# Editing a minibinder against an EthD family reductase

The target is a bacterial EthD family reductase.

Target sequence: MIKVTVFYGNEEGKSFNMDYYVNTHMPLVQERLTPFGMRYYNVEQGISDTDPNAPPMYVAVGYLLFNDVDGVHEGFKTHGRELVGDVKNFTDIEPKFLISELVA

Starting binder: GAAEKIAEIHRAMDAMEELFDYLGDGLRSGRMSEETAFRRVGEFFAKTDELLDEVKDATDAELAATAMHFRVLRPLHLAWLLHVRRKAREAQ

In silico complex, binder last:
């Protein structure tokens, strides 16, 4: 199983619309990428890091779970411009991606 | 102008998709060495870094958004190719 993790950093002066992300963007992602073997997604709101006096490193984190890495590649090749293009509708934070394999 | 740069970035994204498919197939089949594949990646990133640098201060909203799409998608396709390389190494 392959996970795509999307990080939105906590950057001074930037904003993140969680309602749009949860209610519009991630449902769109699932609709577009399910044919490519995406199984489900989760959304997390950053609460804190290990330093209680600092804001969290990330304001939001999204998780996409895929059957395999080729589904990730073909899905983002086909729909990546649309899905990344929707980012401007909920944030001015540039997303960072991690592709990982589930080993446990 | 902005329209010309937008078109150039779209062509670069099309070329990226074709290149990474070709390199991935080459690595999986054993037709292409890692050295050759990642030299091509390095050349592509170097060339497209120049393009992205030319537009880094763009005030045109569509151009800025198009450049952001490419900055995000480029490393995502690279991460896929790195995964292909890891799997090819594990099969040795």
């Amino acid at each position: 199983m392959i996970k795509v993790t999307v990080f939105y950093g906590n950057e001074e002066g930037k904003s993140f619309n969680m309602d749009y992300y949860v209610n519009t963007h991630m449902p769109l992602v699932q609709e577009r990428l399910t044919p490519f073997g995406m199984r489900y997604y989760n959304v997390e709101q950053g609460i804190s890091d290990t330093d209680p006096n600092a804001p969290p490193m990330y304001v939001a984190v999204g998780y996409l779970l895929f059957n395999d890495v080729d589904g990730v590649h073909e899905g983002f090749k086909t729909h990546g411009r649309e899905l990344v293009g929707d980012v401007k509708n909920f944030t001015d934070i540039e997303p960072k991606f991690l592709i990982s394999e589930l080993v446990a | 102008g902005a329209a010309e740069k937008i078109a150039e970035i779209h062509r670069a994204m099309d070329a990226m998709e074709e290149l990474f498919d070709y390199l991935g197939d080459g690595l999986r089949s054993g037709r292409m060495s890692e050295e050759t594949a990642f030299r091509r990646v390095g050349e592509f990133f170097a060339k497209t870094d120049e393009l992205l640098d030319e537009v880094k201060d763009a005030t045109d909203a569509e151009l800025a958004a198009t450049a952001m799409h490419f900055r995000v998608l480029r490393p995502l396709h690279l991460a896929w190719l790195l995964h292909v390389r890891r799997k090819a190494r594990e099969a040795q």

All structures and outcomes here are computed predictions, untested at the bench.

## The middle of helix 3 and neighbouring helix 1

The first design combines Phe20Tyr and His77Val. Binder Phe20 grazes target His73, while binder His77 hydrogen-bonds to that histidine and packs against both it and target Lys77. With these edits, the predicted association deteriorates. Tyr20 gains a hydrogen bond to target His73, but Val77 makes no lasting contact. Valine may be too short here, though the edits cannot be separated.

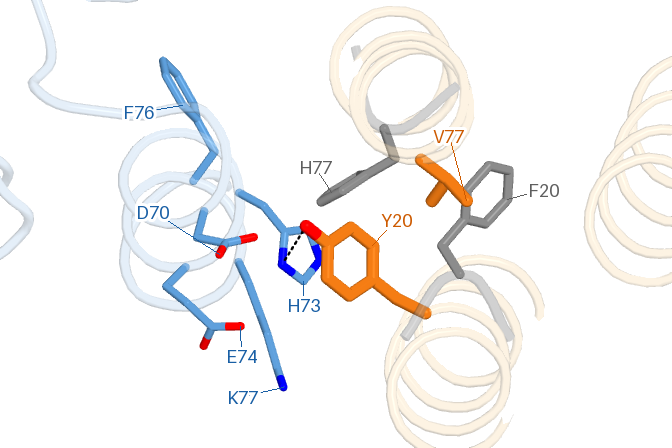
Phe20Tyr and His77Val near target His73 and Lys77, with old side chains gray, new ones orange and target residues blue. In every panel, a dashed line is a polar contact in that particular model; the text goes by what most predictions agree on, which may be fewer bonds.

Leu76Lys replaces a binder leucine lying against target Phe76, Phe97 and Ile99. Modelled engagement of the target wanes sharply. No reliable pose emerges, probably because burying a charge in this hydrophobic patch is costly.

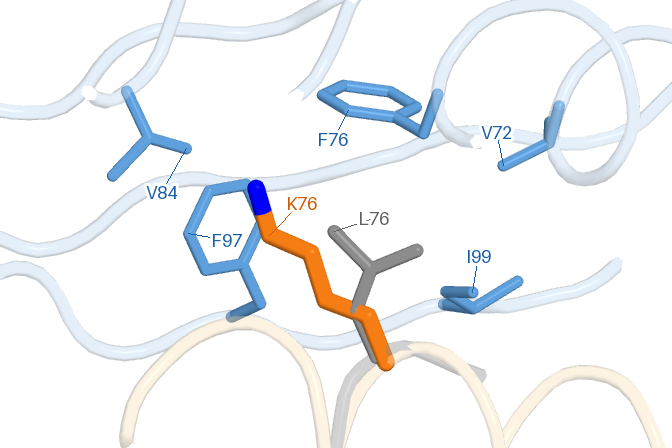
Leu76Lys laid onto the earlier pose, beside target Phe76, Phe97 and Ile99.

Arg71Tyr and His77Tyr change the binder's salt-bridge partner for target Glu94 and the histidine facing target His73 and Lys77. Judged against the running best, the predicted effect is a reduction in binding. Tyr71 only brushes Glu94, and Tyr77 rests on target His73 without a hydrogen bond. Either lost polar contact could be responsible.

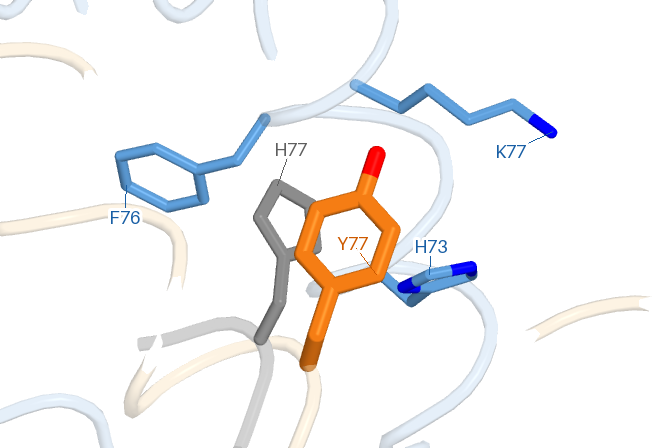
His77Tyr beside target His73, Phe76 and Lys77.

Met13Lys and Arg28Gln both lie on binder helix 1, where Met13 leans on target Arg81 and Arg28 pairs with target Asp70. The expected effect on affinity is strongly detrimental. Neither new residue holds a contact, the pose shifts, and binder Asp14 and Glu17 lose their salt bridges to Arg81. A lysine near that arginine plausibly contributes through repulsion.

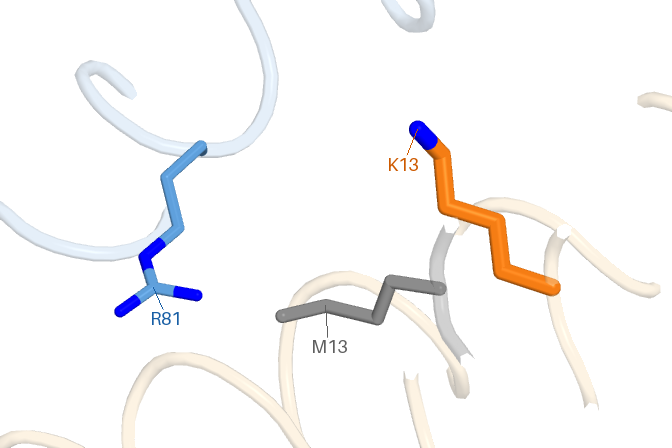
Met13Lys beside target Arg81.

Tyr22Glu alters a binder residue with no stable hold on the target. For this variant, binding is predicted to deteriorate. Glu22 makes no steady contact either, yet binder Asp21 and His77 lose their hydrogen bonds to target His73. The effect looks indirect, and the contacts do not reveal its cause.

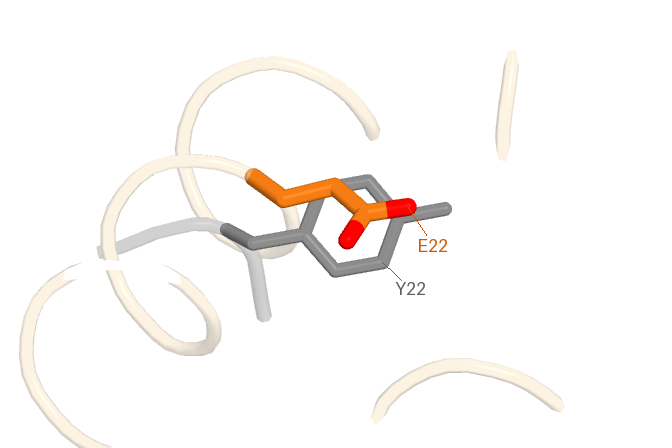
Tyr22Glu, with no target residue near enough to draw.

## Around target Ile99, Arg81 and Glu101

Ala79Gly, still on the starting binder, removes a methyl group resting on target Ile99. Relative to the running best, it strengthens the modelled association and is carried forward. Gly79 hardly reaches Ile99, and glycine usually destabilizes helices, so the gain has no evident explanation.

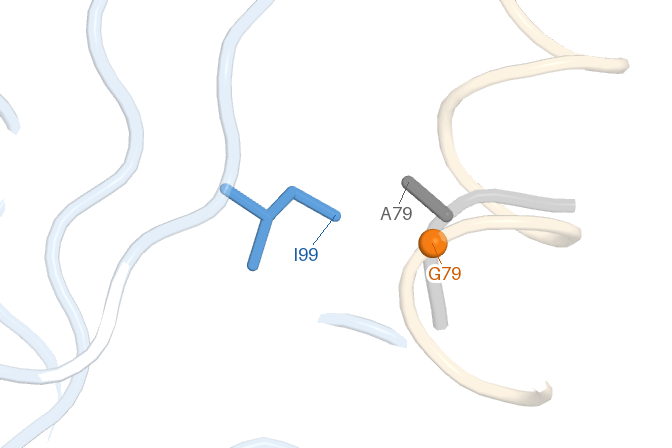
Ala79Gly beside target Ile99.

His69Arg replaces a binder histidine that sits against target Val84. With this edit, the predicted association improves greatly, and Arg69 joins Gly79 in the running best. The arginine lies along target Arg81, Val84 and Gly85 and hydrogen-bonds to the Arg81 backbone. Binder Leu73 gains packing on Arg81 and Val84, and binder Pro75 on target Phe97, although Leu76 leaves target Ile99. A long, flexible donor probably reaches that backbone more easily and helps seat the helix.

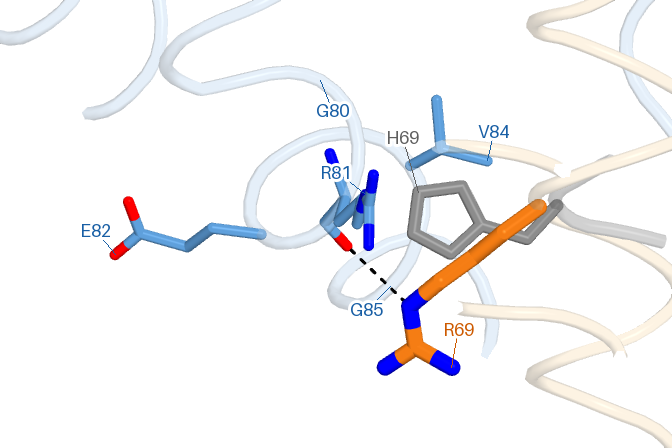
His69Arg against target Arg81, Val84 and Gly85.

His10Gln changes a binder residue hydrogen-bonded to target Arg81. Computed engagement persists essentially unchanged, and the edit is not kept. Gln10 only skims Arg81, suggesting that this bond is dispensable.

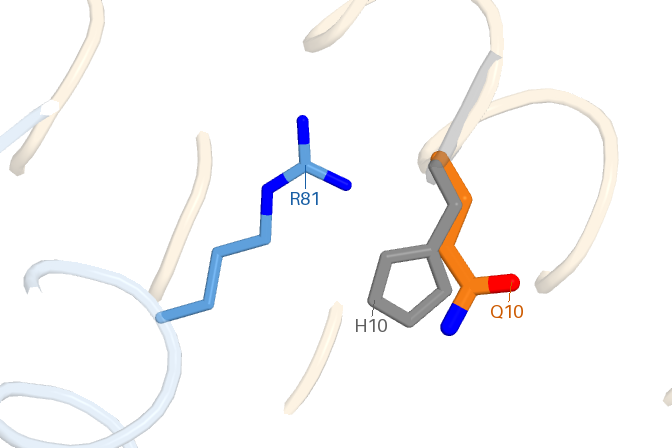
His10Gln beside target Arg81.

Lys87Met removes the binder charge that pairs with target Glu101. The predicted effect, against the running best, is reduced binding. Met87 merely grazes target Val69, which seems poor compensation for a salt bridge in this pose.

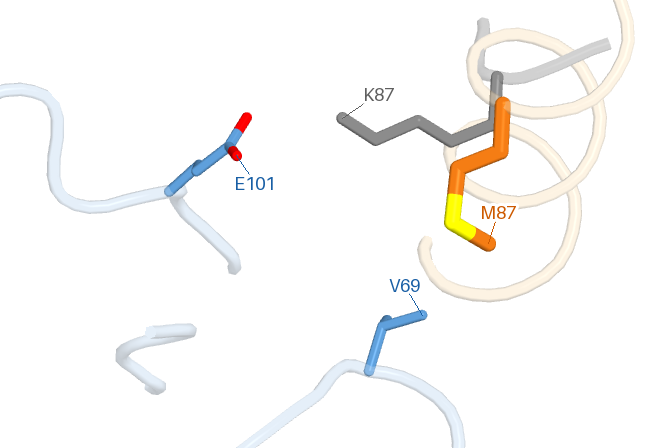
Lys87Met with target Val69 and Glu101.

## Along the target surface from His73 to Lys88

Met68Phe comes with the reversion Arg69His. Binder Met68 touches target Val84, Val87 and Glu94, while Arg69 bonds to the target Arg81 backbone. The expected effect on affinity is severely detrimental. Phe68 keeps the methionine's partners and adds target Pro95, but His69 loses the backbone bond. Given the earlier single edit at 69, the reversion is the likelier cause.

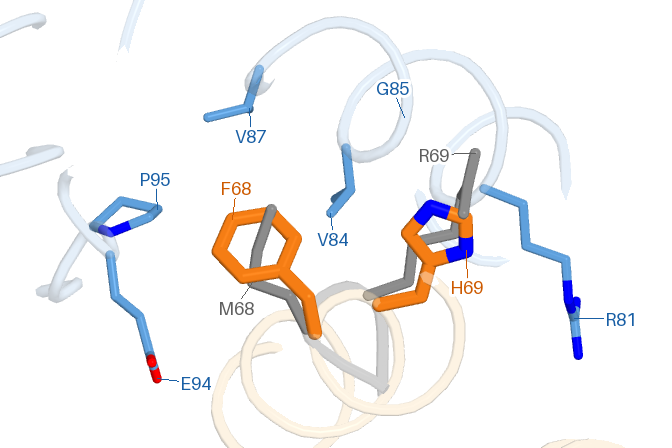
Met68Phe and Arg69His near target Arg81, Val84, Val87 and Pro95.

His77Phe replaces a binder ring that now touches target His73, Phe76 and Lys77, hydrogen-bonding to the first. Predicted binding stays about level, so the running best stands. Phe77 still packs against target His73 and Lys77, which suggests that the ring matters more than the hydrogen bond.

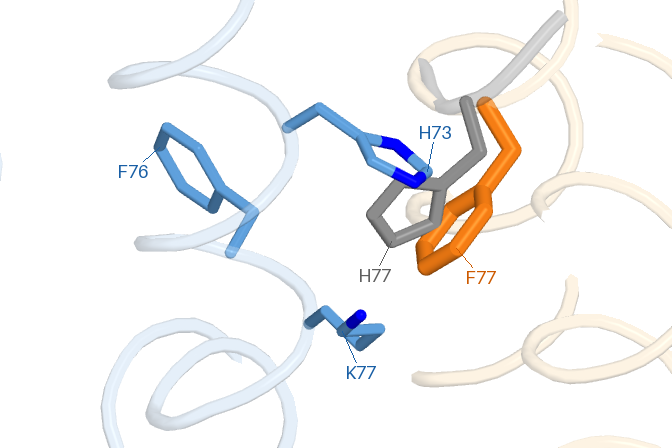
His77Phe beside target His73, Phe76 and Lys77.

Asp14Arg and Ala65Val alter a binder aspartate paired with target Arg81 and an alanine just reaching target Lys88. Together they leave the modelled association much as it was, and neither is kept. Arg14 loses the contact, while Val65 settles against Lys88. The changes may cancel, or both may matter little.

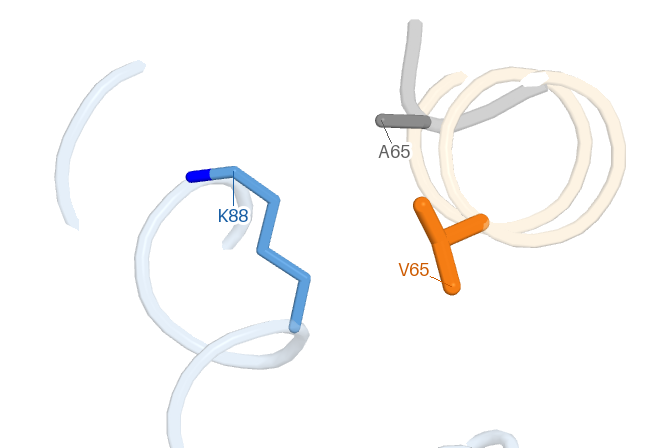
Ala65Val beside target Lys88.

His10Asn and His77Tyr replace the binder histidines bonded to target Arg81 and His73, respectively. With this pair, the predicted association improves, and both enter the running best. The pose shifts: Asn10 scarcely meets Arg81, Tyr77 lies on target Lys77, binder Arg28 pairs with target Glu74, and binder Ala65 packs against target Lys88. The new seating may explain the gain. Tyr77 also appeared in a poorer design, so its value may depend on context, and neither edit can be credited alone.

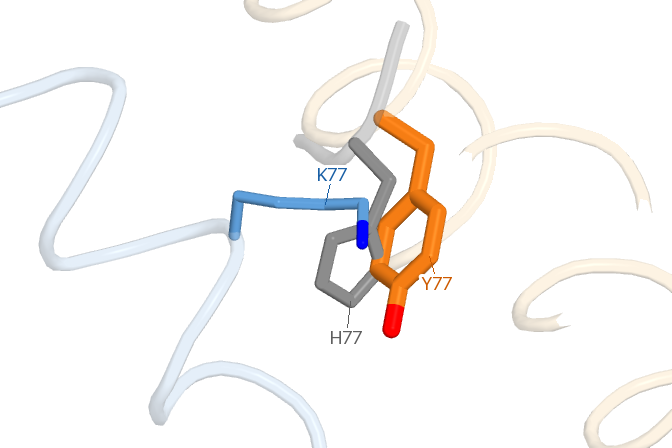
His77Tyr beside target Lys77, with the old binder laid onto the new pose.

## The charged and polar contacts

Arg28Glu reverses the binder charge paired with target Glu74. Modelled engagement holds steady, and the edit is left behind. Glu28 has no lasting partner, but binder Lys87 picks up Glu74, perhaps compensating.

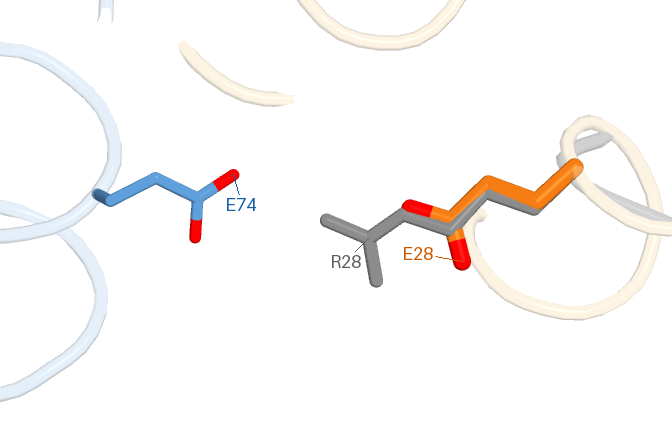
Arg28Glu near target Glu74.

Asp21Pro and Lys87Met replace binder residues that form salt bridges with target Lys77 and Asp70, respectively. The predicted effect on binding is neutral, and neither is retained. Pro21 packs against that lysine, binder Tyr77 bonds to its backbone, and Met87 loses steady contact. The new contacts may offset the losses, or binder Lys87 may matter less in this pose.

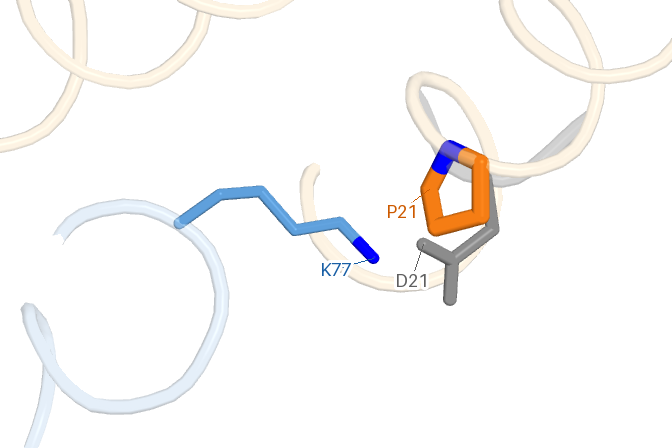
Asp21Pro beside target Lys77.

Arg69Gln and Tyr77Phe change the binder's donor to the target Arg81 backbone and its ring on target Lys77. No appreciable effect on affinity is expected, and the running best stays. Gln69 preserves the backbone bond and the packing on target Val84 and Gly85, while Phe77 keeps the ring contact. Apparently neither arginine's charge nor tyrosine's hydroxyl is essential.

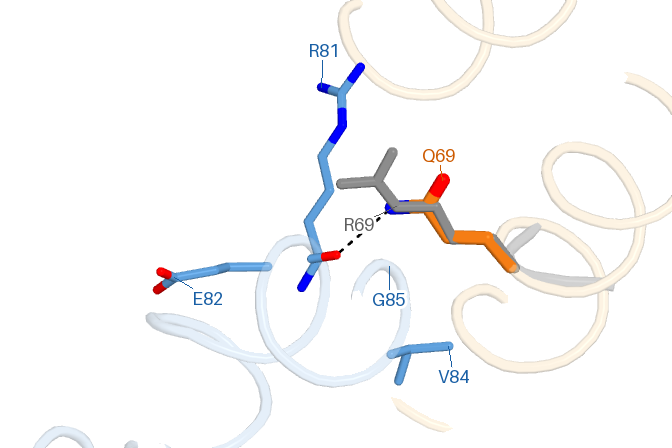
Arg69Gln against target Arg81, Val84 and Gly85.

Arg28Tyr puts a ring in place of the binder arginine paired with target Glu74. Predicted binding remains about the same, and the edit is not adopted. Tyr28 finds no stable contact and binder Lys87 again takes up Glu74, so the arginine seems replaceable.

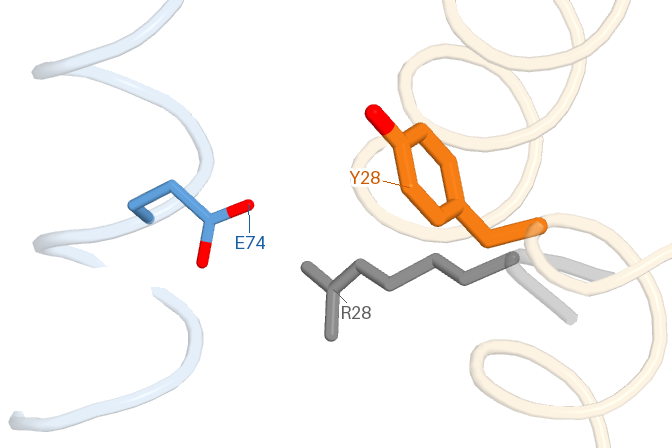
Arg28Tyr near target Glu74.

## The whole interface

The best design carries His10Asn, His69Arg, His77Tyr and Ala79Gly, and is predicted to bind far better than the starting binder.

Its sequence: GAAEKIAEINRAMDAMEELFDYLGDGLRSGRMSEETAFRRVGEFFAKTDELLDEVKDATDAELAATAMRFRVLRPLYLGWLLHVRRKAREAQ

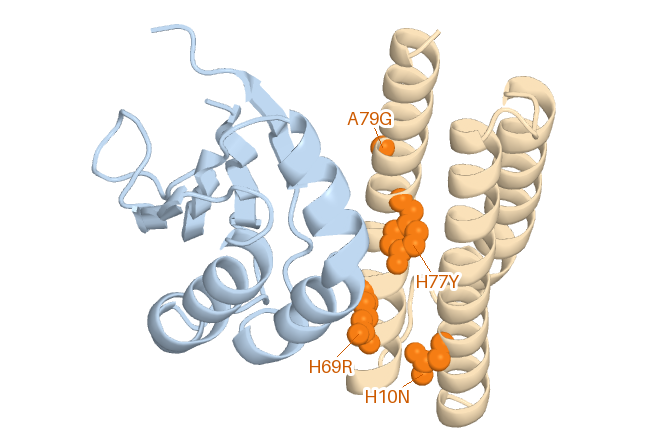
The final complex, with the target pale blue, the binder pale orange and side chains that differ from the start as orange spheres.

The predictions favor a binder whose helix 3 carries most of the interface. Nonpolar Met68, Val72, Leu73 and Leu76 cover target Phe76, Val84, Val87, Pro95 and Phe97, while binder Trp80 and His83 pack around target His73 and hydrogen-bond to the neighbouring acids. Binder position 69 does best with a long donor, arginine or glutamine, reaching the target Arg81 backbone. Position 77 suits an aromatic ring, and glycine is preferred to alanine at 79 for reasons that remain unclear.

Around this core, binder acids at 14, 17 and 21 face target Arg81 and Lys77, while binder Arg71 and Lys87 meet target Glu94 and Asp70. Several salt bridges appear replaceable, notably that of binder Arg28 in the final pose. The predictions argue most strongly against lysine at binder position 76, Met13Lys with Arg28Gln, and a return to His69 with Phe68. They also disfavor Tyr22Glu, even though that position has no steady contact with the target.